User: An aspartate near the end of a run of five marks this site on an archaeal type III secretion system chaperone. How does my starting nanobody meet it?

Target: MLTLSIVDHIASLLDSVDIKYTREDNVLMMRWKTDHFEDLKIKIVTNKDESWAYIVAPFTNFYEVEETKRMKLAYDMLKESWKANGVKFAIDDDDDIIVIAETNDTDLTGEEVRTLVGHVVHACDTLWEIYPA

Starting nanobody: QVQLVESGGGSVQPGESLRLSCQASGRSVTELIMAWYRQAPGKQRELVARIYPGGGTKYGDSAWGRFTISRDNTRNTVYLQMTSLNVEDTAVYYCNGRIKSEATPGGAEDYWGRGTQVTVSS

Folding the sequences together gives this model.
């Protein structure tokens, strides 16, 4: 009796919609050209028990933002998270700024994966626009 | 693979200063999130200070205004300058180096030194 990992399943879904990726262990990596990024890197990873999948774009560390601009950036990230569909801006346990979508949907389709990736891609361009110069 | 060696601990009187050092090997301190943690007997380990690869710093509540983290890239060493020490600063101070893991969200590999004792008593 063989059980596919959620990463194996998601990889097959990406194949089904012709999204290119590379894989190392349980990490799927994608590269996207966007309005603001020539080479946006997006990861798909899981939690330890593989009950959740995450589509993540990591950015710079929050504490490397100029101190006087941190409050406005954090506020803008919260406001944009309210507007966004199926995606959020966050600061992770390492204080890195990230864009992240998540799903525990066992009936996920390839088109739904494409939609989630699209939300992350769009939010990354939003982050670029609000990020202080 | 990454090894961290703390030094500079010792016994001092309240109001005095100490500088702790953490020498790293195996990786450059500019590739790691470097930090000092401390643990007093019966307490949980707590963040004292952190320095990120780009040079940004973060301080824990216990360090506010009294401690400074810094880095010497040529010696591959991170420092904690402690001033105005008081009895409640008595603890084992640990150097930490952290590399983000690509395998899970928020995952990381932590490397710890063995710690150096700081004792503040009259």
């Amino acid at each position: 009796m063989l059980t596919l990992s959620i990463v194996d399943h998601i990889a097959s879904l990406l194949d089904s919609v012709d999204i290119k990726y590379t894989r190392e262990d349980n990490v799927l990596m994608m590269r996207w050209k966007t309005d603001h990024f020539e080479d946006l890197k997006i990861k798909i990873v899981t939690n330890k028990d593989e009950s959740w999948a995450y589509i993540v774009a990591p950015f710079t560390n929050f504490y490397e933002v100029e101190e006087t601009k941190r409050m406005k950036l954090a506020y803008d990230m919260l406001k944009e998270s309210w507007k966004a569909n199926g995606v959020k801006f966050a600061i992770d346990d390492d204080d890195d700024i990230i864009v992240i979508a998540e799903t525990n949907d066992t009936d996920l389709t390839g088109e739904e994966v494409r939609t989630l990736v699209g939300h992350v891609v769009h939010a990354c361009d939003t982050l670029w626009e609000i990020y202080p110069a | 693979q990454v090894q961290l060696v703390e030094s500079g601990g010792g016994s001092v009187q309240p109001g005095e200063s100490l500088r702790l050092s953490c020498q790293a090997s195996g990786r450059s301190v500019t590739e790691l999130i470097m930090a000092w943690y401390r643990q007093a007997p019966g307490k949980q380990r707590e963040l004292v200070a952190r320095i990120y690869p780009g040079g940004g710093t973060k301080y824990g509540d216990s360090a506010w205004g009294r401690f400074t983290i810094s880095r010497d890239n040529t010696r591959n060493t991170v420092y904690l300058q402690m001033t105005s020490l008081n009895v409640e600063d008595t603890a084992v101070y640990y150097c930490n180096g952290r590399i983000k893991s690509e395998a899970t969200p928020g995952g990381a590999e932590d490397y710890w030194g063995r710690g150096t004792q700081v004792t503040v008593s009259s």

Reply: That is the target's D95, in the acidic stretch from D92 to D96. All structures and binding effects here are computed, not measured. Numbering runs sequentially along each chain and follows no antibody scheme.

In the binder's CDR2 loop, R50 and K58 form salt bridges with D95, while Y52 hydrogen-bonds to it and rests against target N61 and Y63. In CDR3, R98 pairs with target D94, K100 with target D92 and D96, and E102 with target K43. Binder P105 lies against target V45 and Y54.

User: What does Y52L+G56D+R98N do?

Reply: It ranks worse than the start, which remains the best design so far. The variant has no reliable placement, so only the old contacts offer clues. Leucine cannot make Y52's hydrogen bond to target D95, and asparagine lacks the charge that pairs R98 with target D94. G56D also puts an acid near target E64. Any of these could contribute.

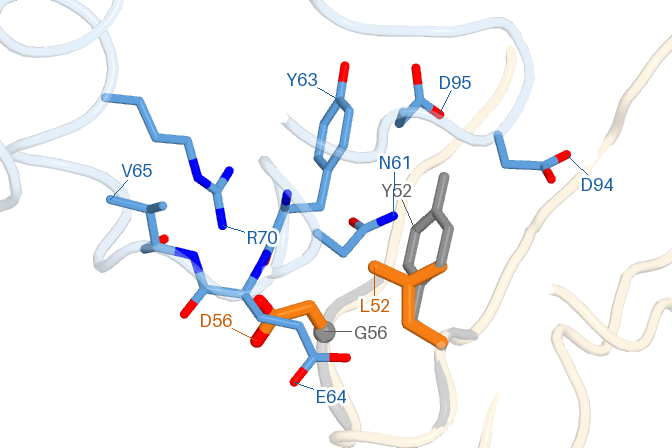
Y52L+G56D laid onto the earlier pose near target N61, Y63, E64 and D95, with old side chains gray, new ones orange and target residues blue. Here and below, any dashes link polar atoms that lie close in one sampled model; the text follows the consensus of the predictions, so the two can differ.

User: What about E31S+I33P+G56A+T104S?

Reply: This design ranks lower than the start and is dropped. Beforehand, binder I33 leans on target D94, G56 and T104 only graze the target, and E31 has no lasting contact. The new arrangement is uncertain. Proline might distort the backbone at the end of CDR1, but its effect cannot be separated from the others.

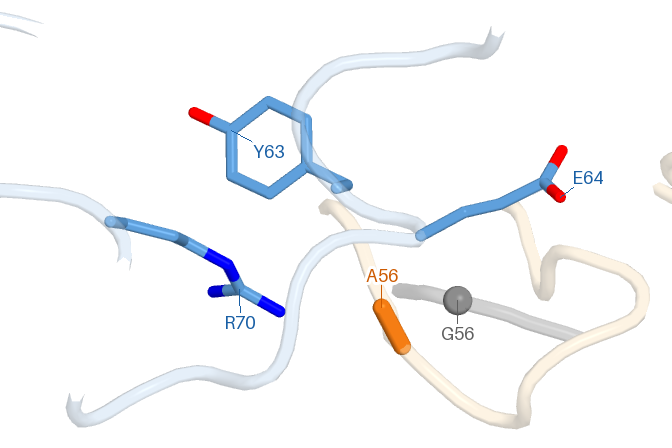
G56A beside target Y63, E64 and R70.

User: And P53F+G55L+G56A+P105Y?

Reply: It ranks better and becomes the best design so far. Binder Y105 keeps proline's contacts with target V45 and Y54, reaches target V56 and I100, and forms a backbone-to-backbone hydrogen bond with target T46. A broad ring plausibly covers this hydrophobic patch more fully.

Binder A56 now nestles against target Y63 and E64, and binder T104 settles on target N47 and K48, though binder G54 loses its backbone hydrogen bond to E64. Neither F53 nor L55 holds a stable contact. The gain belongs to the mutations as a group.

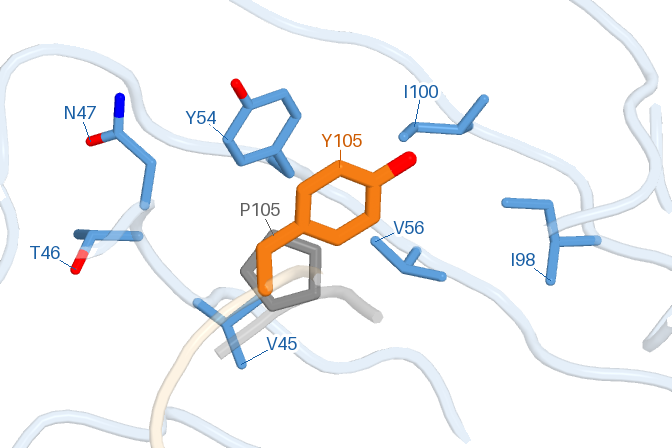
P105Y among target V45, T46, Y54, V56 and I100.

User: How does G54P fare in the binder?

Reply: It is predicted to be strongly deleterious, so glycine stays. G54 only brushes target E64, and the proline variant cannot be placed with confidence. So slight a contact hardly explains the drop. More likely, CDR2 needs a backbone shape that flexible glycine allows and proline's ring forbids.

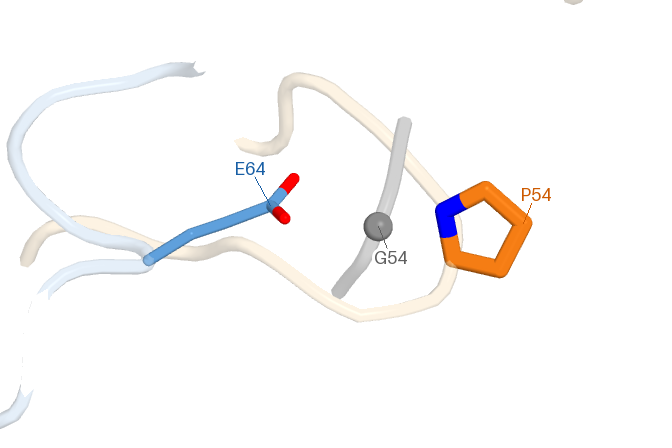
G54P next to target E64.

User: What happens with T104Y?

Reply: The design ranks higher, and Y104 is carried forward. Tyrosine lies against target N47 and K48, just as threonine does. With the partners unchanged, the likely advantage is a wider surface against the asparagine's amide and the lysine's carbon chain. Here the credit goes to a single mutation.

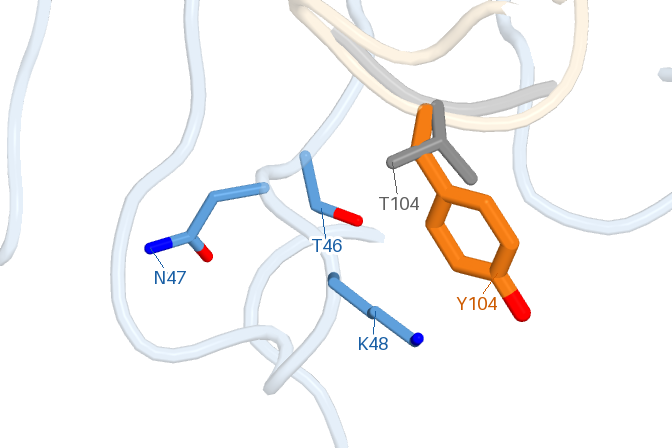
T104Y alongside target T46, N47 and K48.

User: How about Y52D+A103D+Y104G?

Reply: That ranks far worse than the best design so far and is discarded. No dependable complex emerges. Y52D replaces the ring beside target N61, Y63 and D95 with a charge that D95 should repel. Y104G removes the side chain covering target N47 and K48, and A103D puts an acid where alanine skims target V27. Each is a plausible cost, but none is isolated.

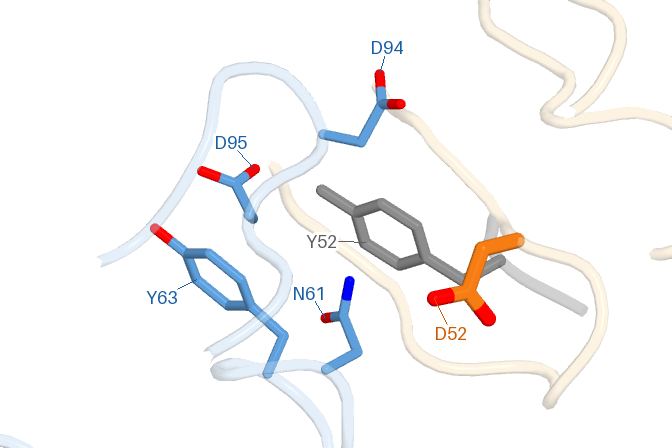
Y52D superimposed on the earlier pose, with target N61, Y63, D94 and D95.

User: What does Y52V do on its own?

Reply: It ranks far lower, so Y52 is kept. The model finds no convincing way to seat this variant. Valine is hydrophobic but short and has no hydroxyl, so it presumably can neither span target N61 and Y63 nor hydrogen-bond to target D95. Hydrophobic character alone seems insufficient here.

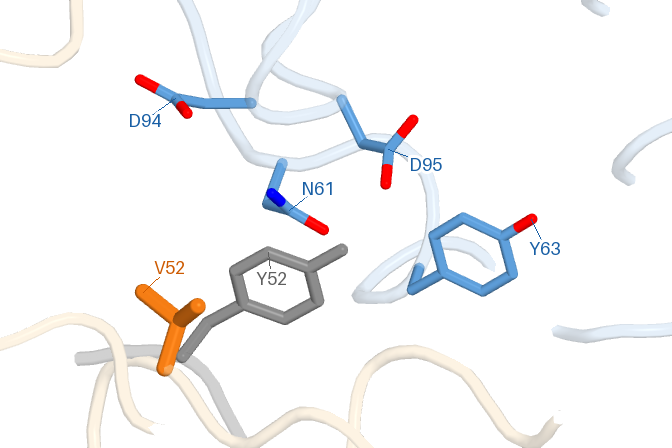
Y52V laid onto the earlier pose beside target N61, Y63, D94 and D95.

User: And I33T+L55G+G107D?

Reply: Together they are predicted to be beneficial, giving a new best design so far. Binder D107 forms a salt bridge with target K48, where glycine has no regular partner. T33 gives up isoleucine's contact with target D94, and binder position 55, now glycine again, has no persistent contact either way.

The new charge pair is the most visible explanation, though it is not tested alone. It suggests that even a largely acidic site can welcome an acid facing a lysine.

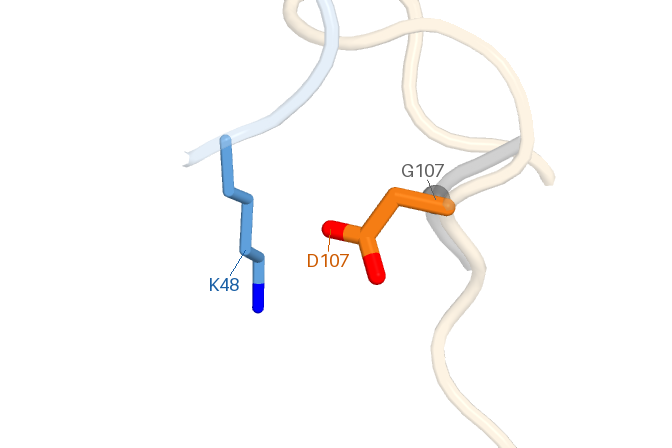
G107D with target K48.

User: What comes of F53P+A56G+Y104T+Y105P?

Reply: It ranks about the same, and the best design so far is unchanged. Binder P105 keeps target V45 and Y54 but loses target V56, I100 and the hydrogen bond to T46. Binder T104 still meets target N47 and K48, while G56 only grazes target Y63 and E64, and P53 just reaches E64. Backbone hydrogen bonds appear from binder G54 to target E64 and from binder E102 to target K43, perhaps offsetting the lost packing.

This design is simply the start with I33T+G107D. That pair therefore reaches a similar rank without either new tyrosine.

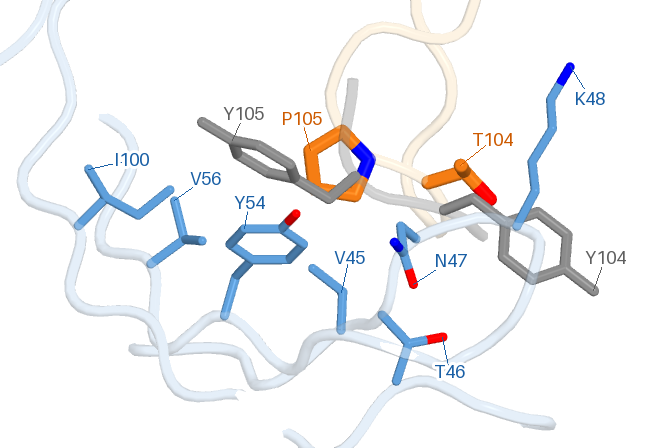
Y105P+Y104T near target V45, N47, K48, Y54, V56 and I100.

User: What is the effect of K58R+K100T+Y104D?

Reply: The set is predicted to be highly deleterious and is not kept. Its bound position is unresolved. Threonine cannot replace binder K100's salt bridges to target D92 and D96, and aspartate lacks Y104's broad face against target N47 and K48. K58R preserves the charge but may fit differently against target Y63 and D95. Making the binder more negative probably hurts near the aspartate run, but the individual shares are unknown.

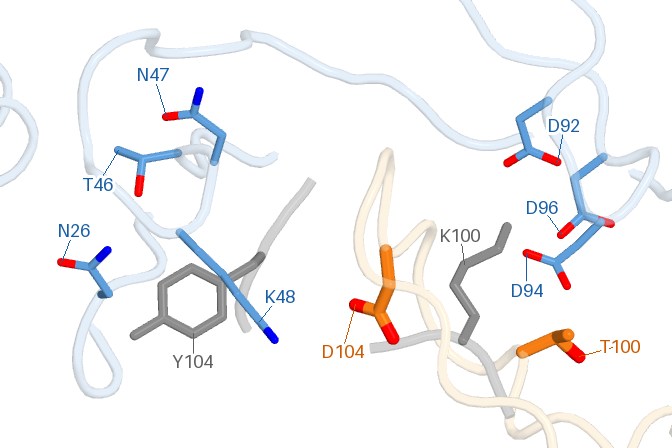
K100T+Y104D overlaid on the earlier pose, with target N47, K48, D92, D94 and D96.

User: And Y52I+Y104S+Y105L+D107Y?

Reply: This one ranks far worse, and none of it carries forward. There is no trustworthy new structure to inspect. The mutations remove the tyrosines facing target D95, N47 and the patch around V45, along with the charge that pairs with target K48. Isoleucine resembles the valine already tried at binder position 52, which makes it one suspect among several.

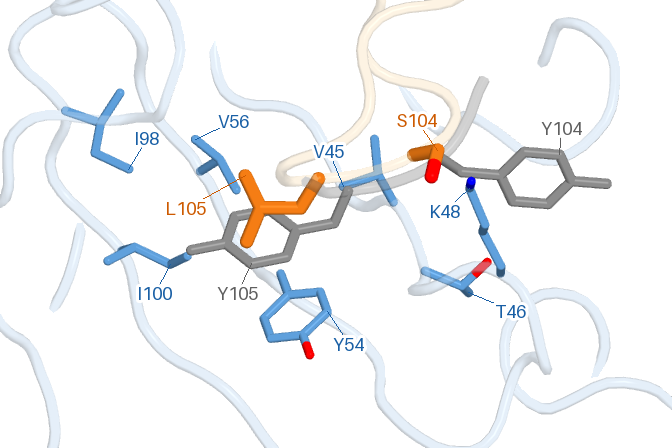
Y105L+Y104S near target V45, T46, K48, Y54 and V56.

User: What about A56G alone?

Reply: It is predicted to be neutral, so A56 stays. Alanine's packing against target Y63 and E64 gives way to backbone hydrogen bonds from binder G55 and G56 to E64. These appear to be comparable ways for a small residue to meet this helix.

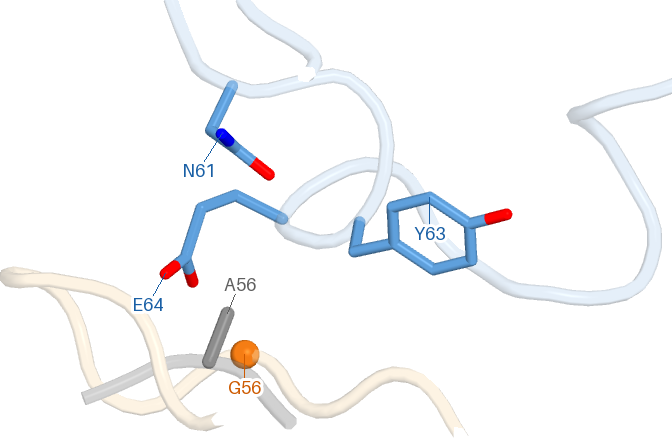
A56G beside target N61, Y63 and E64.

User: How does Y104L compare?

Reply: It ranks far lower than the best design so far, which keeps its tyrosine. Leucine leaves target N47 and K48 for target V45, Y54 and V56. Binder Y105 shifts toward target N47, losing its contacts with V45 and V56 and its backbone hydrogen bond with target T46. Binder E102 gains a backbone hydrogen bond to target K43, evidently too little to compensate.

Leucine seems to compete with its neighbor for the hydrophobic patch. A residue can find suitable partners for itself while upsetting the loop around it.

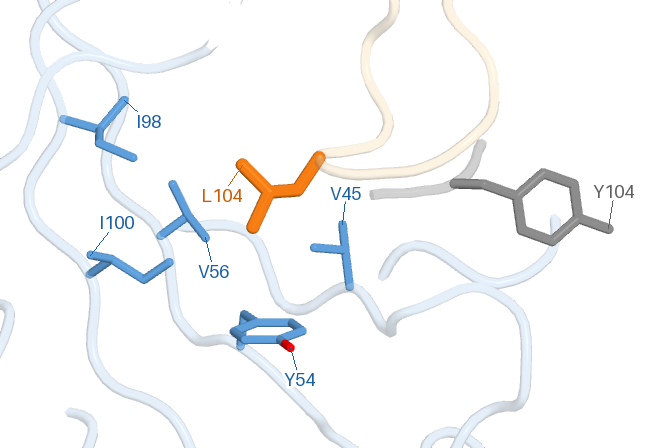
Y104L, with the old binder laid onto the new pose, near target V45, Y54, V56, I98 and I100.

User: What does Y52S do?

Reply: The design ranks worse, and Y52 remains. Serine only skims target N61, losing tyrosine's packing against target Y63 and D95 and the hydrogen bond to D95. Binder A56 picks up a contact with N61, and binder R98 a salt bridge with target D93. A hydroxyl apparently needs the ring's reach to do this job. The drop is smaller than with valine, perhaps because a small polar residue is easier to accommodate here.

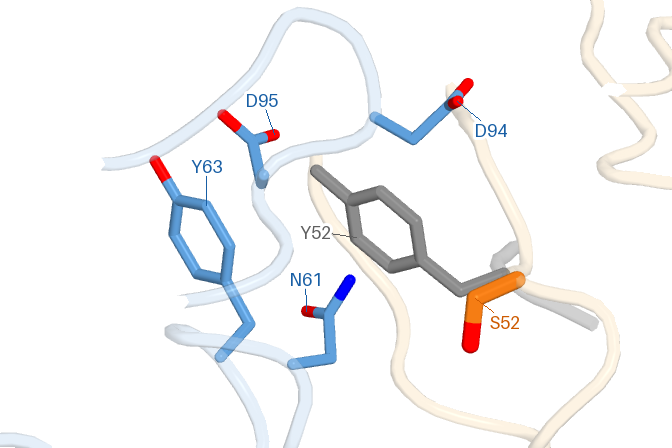
Y52S with target N61, Y63, D94 and D95.

User: And F53P by itself?

Reply: It ranks higher and becomes the best design so far. Neither residue keeps up a contact with the target, so contacts do not explain the gain. Restoring proline may steady CDR2 next to binder Y52.

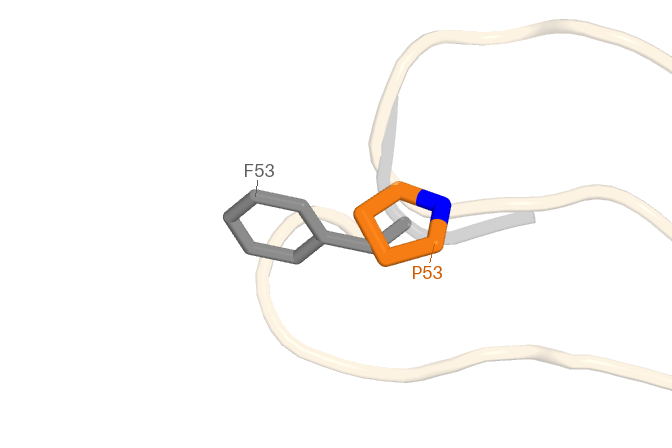
F53P in the binder, with no target residue close enough to be drawn.

User: Which design is best overall?

Reply: The one just described, which ranks far better than the start and has a confidently predicted interface. With positions 53 and 55 back to their original residues, it carries I33T+G56A+T104Y+P105Y+G107D.

Final nanobody: QVQLVESGGGSVQPGESLRLSCQASGRSVTELTMAWYRQAPGKQRELVARIYPGGATKYGDSAWGRFTISRDNTRNTVYLQMTSLNVEDTAVYYCNGRIKSEAYYGDAEDYWGRGTQVTVSS

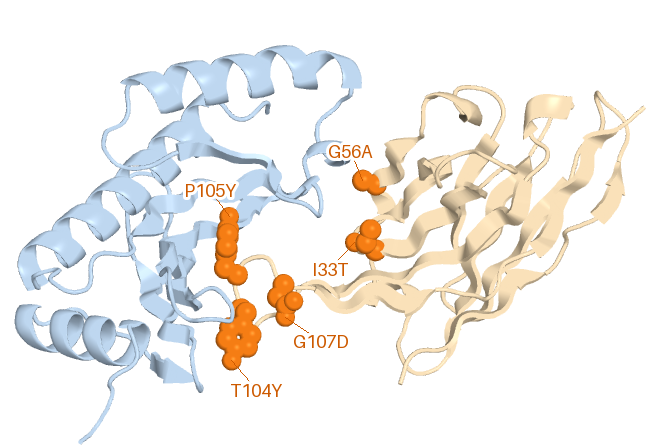
The whole final complex, with the target pale blue, the binder pale orange and side chains that differ from the start as orange spheres.

User: What does this target want from a binder?

Reply: The predictions favor charges matched locally. Binder R50, K58, R98 and K100 face the aspartate run, while binder E102 and D107 pair with target K43 and K48, though none of these charges is tested alone.

The clearest side-chain preferences are for tyrosine at binder position 52, spanning target N61, Y63 and D95, and at 104, against target N47 and K48. Binder position 105 covers the hydrophobic patch around target V45 and Y54. Tyrosine reaches more of it, although proline also appears in a well-ranked design. In CDR2, the predictions favor proline at 53, glycine at 54, and alanine or glycine at 56.

They disfavor shorter, nonaromatic side chains at binder position 52, proline at 54 and leucine at 104. Less certainly, they also argue against removing the positive charges that face the target's aspartates.